# Engineering a minibinder against a gammaproteobacterial acyltransferase

Target acyltransferase: MEGAHDDLEQRLWHIAAGAERELALFSESLTPRIYGSTELAATLRSLVTGHARHRVRILVRRPEQVLSDGAHRLVELARTIPSRIQIRAATPPADTLRAEWIIADRQGYLLRHEFTDDHAVARRDDPGRAAALLAQFETYWAHGAPSRELAALRL

Starting 78-residue minibinder: MKKKKKKLKKIKYVLEKMEIFLDDAIFDVNFKVPQLPMKPPKSKKEKKILKEMQFILEILKRIYKILVKLKKIVEKML

Modelled complex:
């Protein structure tokens, strides 16, 4: 059993693994310590291949930092399945926010009030908070922009 | 020895309750109270309100971080 896995990484994966239809992820830079696991990538792939309407949306504030440590599994996955796993760059003023969260199916979430903080609040079944987080995510997502750093070039 | 542990467990319980209240307060300020519009503030009054709300949020987050740290210290003493 690997003691090297981050508690936050496993808790985030647990929330993501509970998703049946959709995930929405708002992150500063998709730091690989938290989001770089094979388990999370496999979970997201399985989610979107299960049904044509299932989707994963990822909004990043600092897209220029996502690949700073090399290739990123979630970026490669999004490039492979771009119609169902999408990454956008946050635009002002959303790019100055410091909280980081993931929402599963309008029902579950994991939230860090500061992205530099390892302490998170996570609930698998809290539709009130999930709805509030999703509503804010939807606003920022609607104003999100494509990122040349993260997208495959369309030819 | 047993009495000291009982006091520490009570302190941990109080810290956990305070943590929950602060998490709820931060969430309400950040996600349930209408946030200032995506548009930049147009007036001196709007700019001041935004700055004051941001300050309140930063203070709440700092207190929250301190409470989490204190809870961890108490847990290590148990």
């Amino acid at each position: 059993m690997e003691g090297a896995h981050d508690d936050l990484e496993q808790r985030l994966w647990h929330i993501a693994a509970g998703a049946e239809r959709e995930l929405a992820l708002f992150s500063e830079s998709l730091t690989p310590r938290i989001y770089g696991s094979t388990e999370l990538a496999a979970t997201l792939r399985s989610l979107v291949t299960g049904h044509a309407r299932h989707r994963v949306r990822i909004l990043v504030r600092r897209p220029e930092q996502v690949l700073s440590d090399g290739a990123h599994r979630l970026v490669e996955l999004a490039r492979t399945i771009p119609s169902r796993i999408q990454i956008r760059a946050a635009t002002p003023p959303a790019d100055t926010l410091r909280a980081e969260w993931i929402i599963a199916d309008r029902q579950g979430y994991l939230l860090r009030h500061e992205f530099t903080d390892d302490h998170a609040v996570a609930r698998r079944d809290d539709p009130g908070r999930a709805a509030a987080l999703l509503a804010q995510f939807e606003t920022y997502w609607a104003h999100g922009a494509p990122s040349r750093e993260l997208a495959a070039l369309r030819l | 020895m047993k009495k000291k542990k009982k006091k520490l467990k009570k302190i941990k319980y109080v810290l956990e309750k305070m943590e929950i209240f602060l998490d709820d307060a931060i969430f309400d300020v950040n996600f349930k109270v209408p946030q200032l519009p995506m548009k930049p503030p147009k007036s001196k009054k709007e700019k001041k309100i935004l700055k004051e709300m941001q300050f309140i949020l930063e203070i709440l987050k700092r207190i929250y971080k301190i409470l989490v740290k204190l809870k961890k210290i108490v847990e290590k003493m148990l």

The target site combined a hydrophobic patch (Trp101, Leu111, Ala132, Leu133) with a polar border (His113, Glu114, His119, Arg129, Gln136). The binder met it with two helices and their connecting loop. Below, residues numbered above 78 belong to the target, and all others to the binder.

All structures and binding effects described here were computed, and none was measured. Each variant was made from, and compared with, the best design so far, called the incumbent.

## The helical faces and connecting loop

Variant 1 combined p.Asp24Pro and p.Ile26Met in helix 1 and was predicted to diminish binding greatly. In the incumbent, Asp24 formed a salt bridge with target Arg129, and Ile26 rested against His113. The variant had no reliable binding pose. Proline removes the charge and lacks the backbone amide hydrogen that a helix needs, making it the likelier culprit.

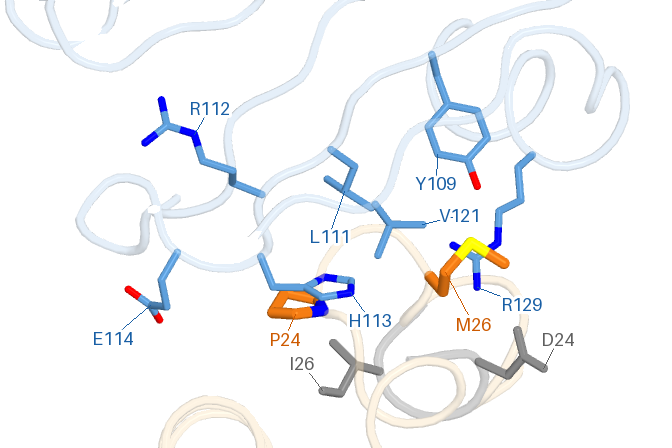
Changes p.Ile26Met and p.Asp24Pro laid onto the incumbent's pose near target His113 and Arg129, with old side chains gray, new ones orange and target residues blue. Throughout, dashed lines are the polar contacts of just the one model drawn; only those that persist from model to model count as bonds in the text.

Variant 2 carried p.Asp23Glu, p.Ile26Ser and p.Phe27Asn, which together were predicted to be severely damaging. Asp23 had hydrogen-bonded to target His113 and paired with Arg129, while Phe27 nestled among Leu111, Arg129, Ala132 and Leu133. No dependable complex emerged, plausibly because two hydrophobic side chains on helix 1 had become small and polar.

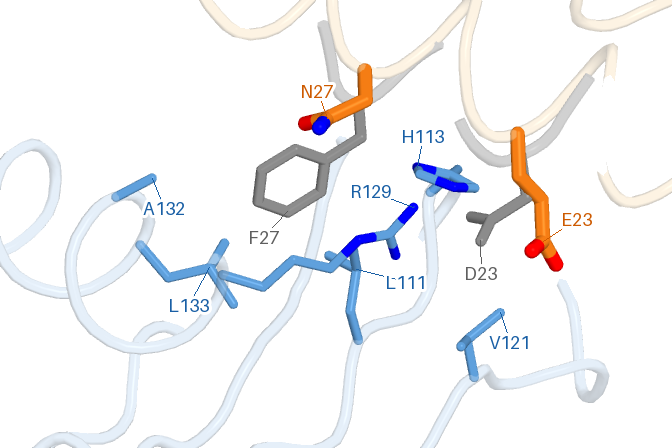
Changes p.Phe27Asn and p.Asp23Glu laid onto the incumbent's pose, with target Leu111, His113, Arg129 and Leu133.

In helix 2, variant 3 introduced p.Lys61Asn and p.Tyr64Asn and was predicted to diminish binding sharply. Lys61 had made a salt bridge with target Glu114, and Tyr64 had both leaned on His119 and hydrogen-bonded to it. Short, neutral asparagines might reach neither partner, although the pose was too uncertain to confirm this.

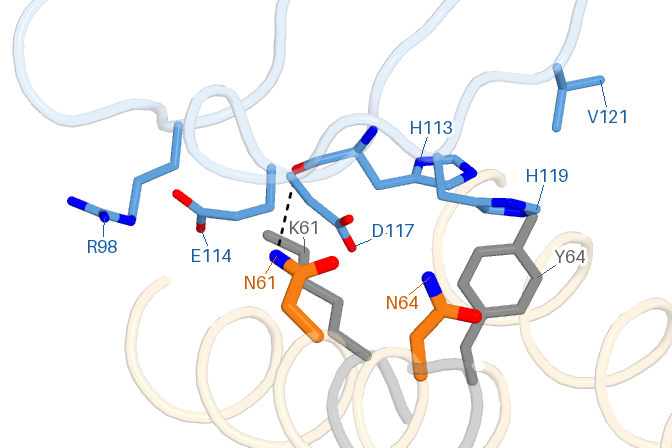
Changes p.Lys61Asn and p.Tyr64Asn beside target His113, Glu114 and His119.

Variant 4, with p.Phe27Arg and p.Met38Trp, was predicted to be highly damaging. Met38, in the loop, had lain against target Pro93, Thr139 and Tyr140. The binder could no longer be placed with confidence. Arginine at position 27 would bring positive charge to a hydrophobic patch beside Arg129, and tryptophan may have been too bulky for the loop site.

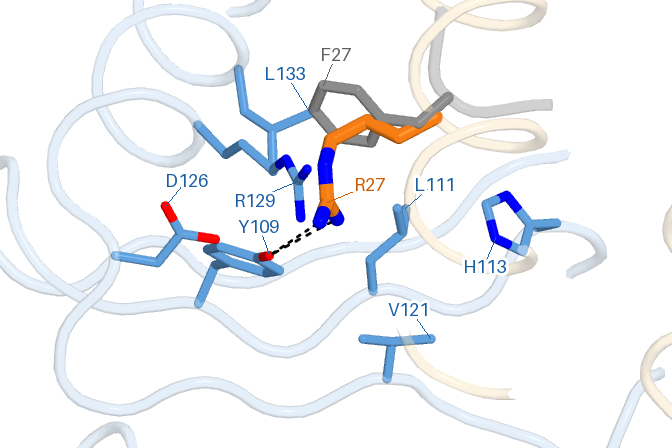
Change p.Phe27Arg among target Tyr109, Leu111, Arg129 and Leu133.

The helix 1 changes of variant 5, p.Asp24Glu and p.Asn30Phe, were predicted to be tolerated, with binding essentially unchanged. Glu24 only grazed target Arg129, where aspartate had formed a salt bridge. Phe30 exchanged a backbone hydrogen bond with Gln136 for packing against Leu97 and Trp101. Gain and loss may have cancelled, and the starting design remained the incumbent.

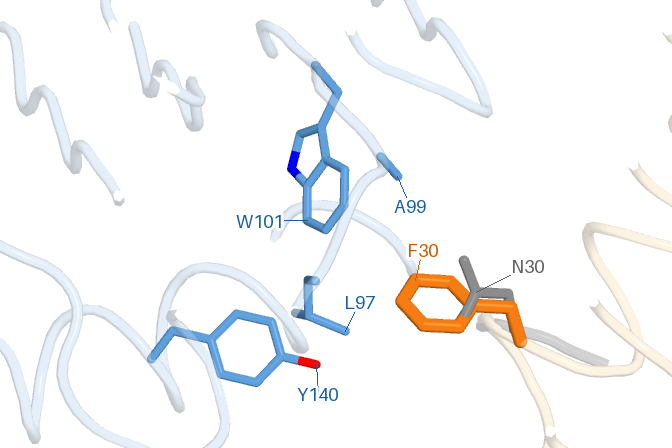
Change p.Asn30Phe with target Leu97, Ala99, Trp101 and Tyr140.

Variant 6 brought together p.Ile26Ala, p.Phe31Ile and p.Lys42Arg, a set predicted to diminish binding drastically. Phe31, on helix 1, had contacted target Trp101, Leu111, Leu133 and Gln136, whereas loop residue Lys42 had no lasting partner. With no trustworthy pose to inspect, the simplest inference was that smaller side chains at positions 26 and 31 left the interface underfilled.

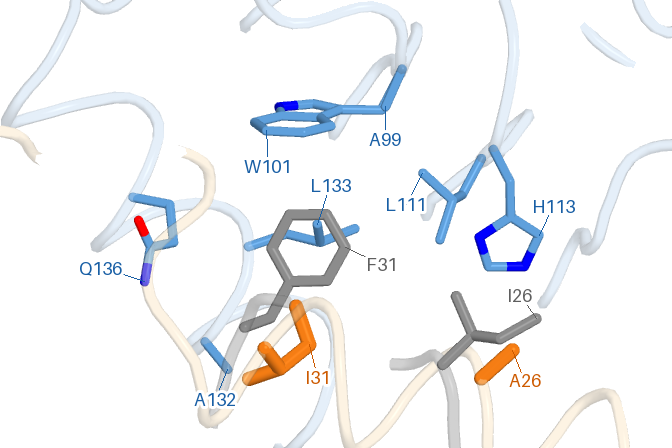
Changes p.Phe31Ile and p.Ile26Ala facing target Trp101, Leu111, His113 and Gln136.

In variant 7, p.Ile26Leu and p.Asn30Thr were predicted to be neutral for binding. Leu26 lay against target His113 as its isomer had, and Thr30 preserved the backbone hydrogen bond to Gln136. Both positions therefore seemed to accept similar side chains, but neither change was carried forward.

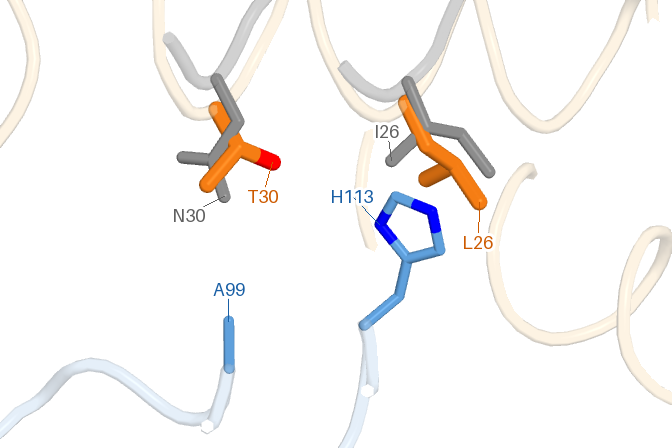
Changes p.Ile26Leu and p.Asn30Thr near target Ala99 and His113.

Variant 8 contained p.Asp23Ser, p.Phe27Leu and p.Phe31Val and was predicted to be very damaging. It yielded no credible pose. Serine could not reproduce the salt bridge to target Arg129, and both aromatic rings were gone from the hydrophobic patch. Lost charge, lost bulk or both could have been responsible.

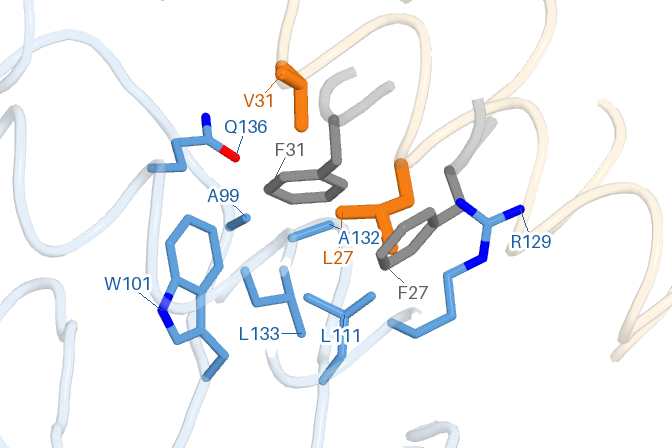
Changes p.Phe27Leu and p.Phe31Val with target Trp101, Leu111, Arg129 and Leu133.

## The border around target His113, Glu114 and His119

Variant 9, comprising p.Asp24Glu, p.Asn30Ile and p.Lys61Ala, was predicted to diminish binding. Glu24 and Ile30 only brushed target Arg129 and Gln136, respectively, and Ala61 touched Glu114 without a salt bridge. Elsewhere, Phe31 left Leu111 and Met38 left Pro93, while new packing appeared, including Pro40 against Pro92. Because p.Asp24Glu had been tolerated in variant 5, suspicion fell on the other changes or on the accumulated loss of polar contacts.

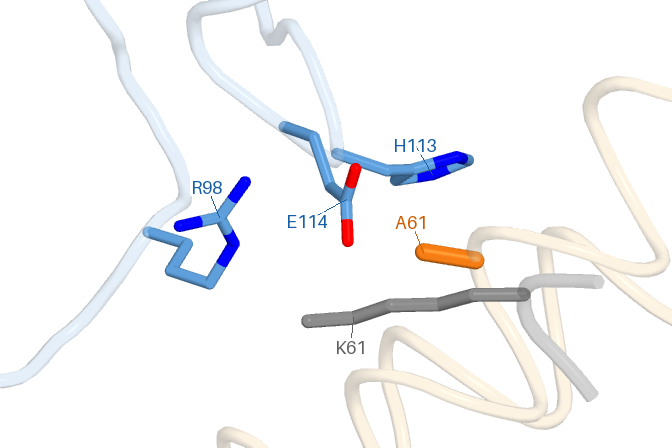
Change p.Lys61Ala beside target Arg98, His113 and Glu114.

Together, p.Asp23Gln, p.Met38Phe and p.Tyr64Leu in variant 10 were predicted to be severely damaging. They removed an acidic partner of target Arg129, put a rigid ring at the loop contact and eliminated the hydroxyl near His119. The resulting pose was unreliable, so the contacts could not show which mattered most.

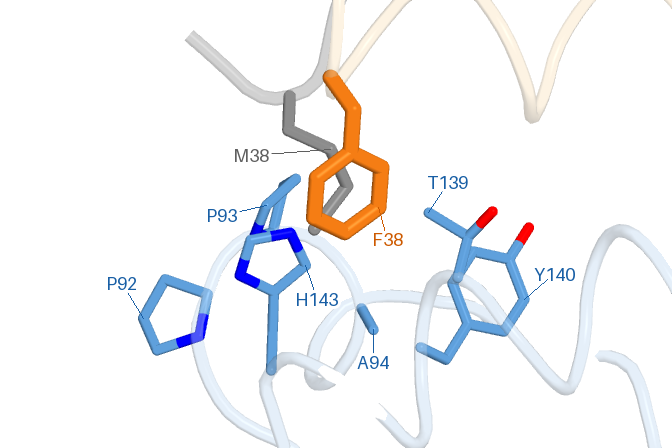
Change p.Met38Phe near target Pro93, Thr139 and Tyr140.

Variant 11 paired p.Glu19Arg in helix 1 with p.Val68Thr in helix 2 and was predicted to be damaging. Glu19 had hydrogen-bonded to target His119, which Arg19 scarcely contacted. Thr68 kept valine's packing against that histidine, but Tyr64 lost its hold on it, and Met38 parted from Thr139. Replacing a hydrogen-bond acceptor with a long, positive donor may have unsettled this cluster.

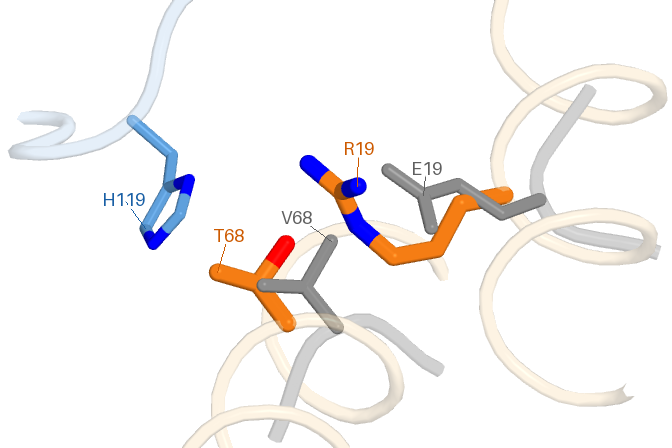
Changes p.Val68Thr and p.Glu19Arg around target His119.

In variant 12, p.Asp23Ser and p.Val68Gln were predicted to diminish binding greatly. Ser23 still hydrogen-bonded to target His113 but lacked the salt bridge to Arg129. Gln68 stayed against His119, yet that histidine lost its hydrogen bonds with Glu19 and Tyr64, and Phe31 left Leu111. New contacts, including an Asp24 salt bridge to Arg123, did not compensate. The result suggested a need for negative charge at position 23, although Gln68 may have contributed.

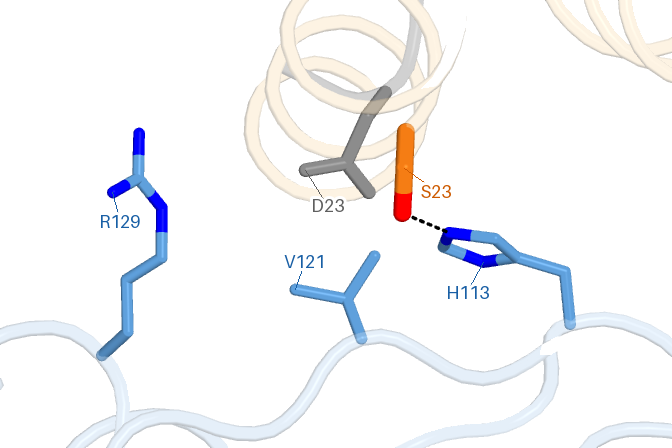
Change p.Asp23Ser with target His113, Val121 and Arg129.

## Helix 1 and its neighbors

Variant 13 introduced p.Asp24Trp and p.Phe27Glu, a pairing predicted to be highly damaging. No convincing pose was found. Tryptophan could not form the salt bridge with target Arg129, and although glutamate might in principle pair with that arginine, burying its charge against Leu111 and Leu133 would probably be costly.

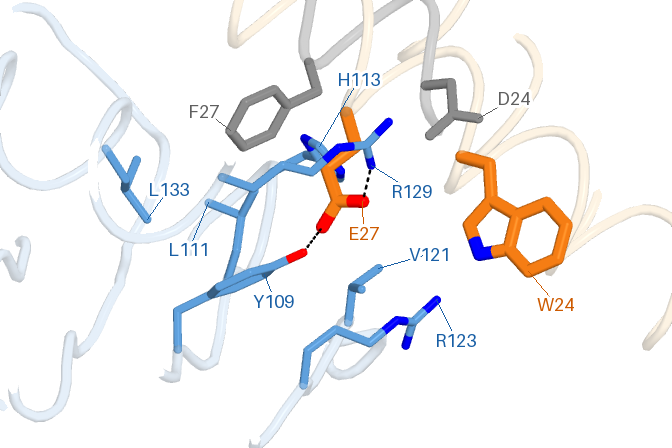
Changes p.Phe27Glu and p.Asp24Trp among target Leu111, Arg123, Arg129 and Leu133.

With p.Ile26Lys and p.Phe27Leu, variant 14 was predicted to diminish binding sharply. Its placement on the target was uncertain. Lysine added charge where isoleucine had met target His113, and leucine offered the hydrophobic patch less surface than a flat ring. Every replacement of Phe27 had fared badly, though always alongside other changes.

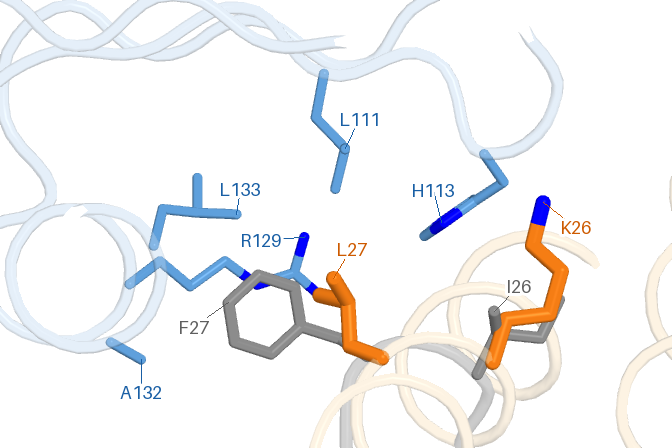
Changes p.Phe27Leu and p.Ile26Lys laid onto the incumbent's pose, with target Leu111, His113 and Leu133.

Variant 15 combined p.Asp23Glu and p.Gln35Phe and was predicted to boost binding. Glu23 retained the hydrogen bond to target His113 and the salt bridge to Arg129, and its longer side chain also pressed against His113 and Val121. Phe27 gained contact with His113 as Tyr64 lost it. At the end of helix 1, Gln35 had skimmed Gln136, whereas Phe35 found no consistent partner. The contacts thus pointed to glutamate's extra reach, though neither change was tested alone. They also suggested that variant 2 had suffered from its changes at positions 26 and 27. Variant 15 became the incumbent.

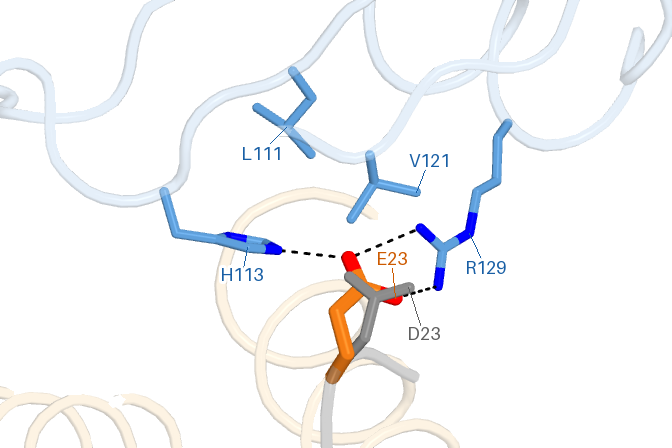
Change p.Asp23Glu beside target Leu111, His113, Val121 and Arg129.

Variant 16 added p.Asn30Met, p.Pro34Gln and p.Tyr64Leu, which were predicted to be advantageous over that incumbent. Met30 gave up the backbone hydrogen bond to target Gln136 and settled against His113. Gln34 lightly touched Leu97 and Tyr140, where proline had made no stable contact. Leu64 lost tyrosine's hydrogen bond and close packing with His119, barely reaching either histidine.

The binder also shifted. Glu23 left His113, gaining a hydrogen bond to His119 and a salt bridge to Arg123, while Glu19 released His119 and Ile20 made a backbone hydrogen bond to Arg123. Removing proline may have let the end of helix 1 reseat, but no single change could be credited. All three were kept.

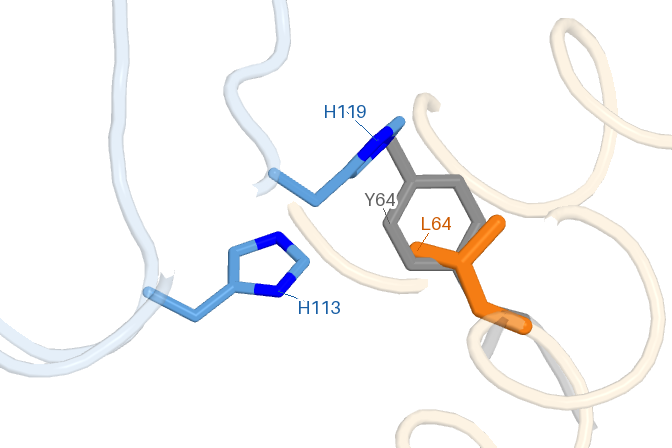
Change p.Tyr64Leu near target His113 and His119, with the previous binder laid onto the new pose.

## The complete interface

Variant 16 was the best design overall and was predicted to bind far better than the start. It carried p.Asp23Glu, p.Asn30Met, p.Pro34Gln, p.Gln35Phe and p.Tyr64Leu.

Final sequence: MKKKKKKLKKIKYVLEKMEIFLEDAIFDVMFKVQFLPMKPPKSKKEKKILKEMQFILEILKRILKILVKLKKIVEKML

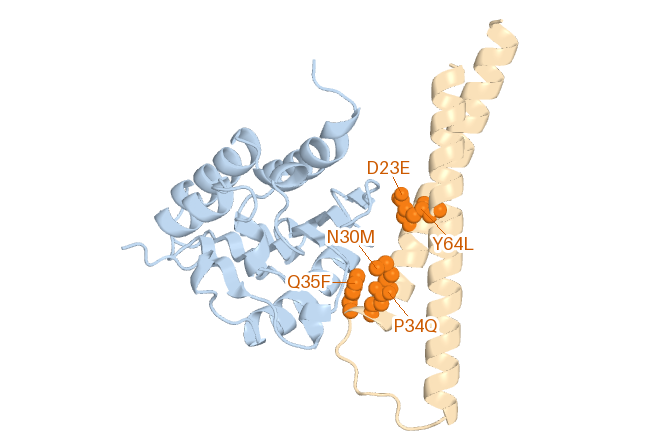
The final complex, with the target pale blue, the binder pale orange and side chains that differ from the start as orange spheres.

The predictions favored a binder whose first helix laid aromatic rings across the target's hydrophobic patch. In the confidently modelled final complex, Phe27 contacted Tyr109, Leu111, Arg129 and Leu133, and Phe31 met Ala132 and Gln136. Phe35, previously unengaged, now lay against Ala99, Trp101 and Leu133, with backbone hydrogen bonds to Gln136 and Tyr140. Nearby, Ile26, Met30 and Lys61 covered His113. Position 26 appeared to suit isoleucine or leucine, whereas position 30 accepted varied side chains and Tyr64 was dispensable in the shifted pose.

The predictions also favored acidic residues opposite the target's arginines: Glu23 paired with Arg123, Asp28 with Arg129, and Asp24 with both. With the caution that changes were always tested in combination, they argued against replacing Phe27 or Phe31, removing the charge at position 23 or 24, putting proline in the middle of helix 1, or making position 26 small or charged.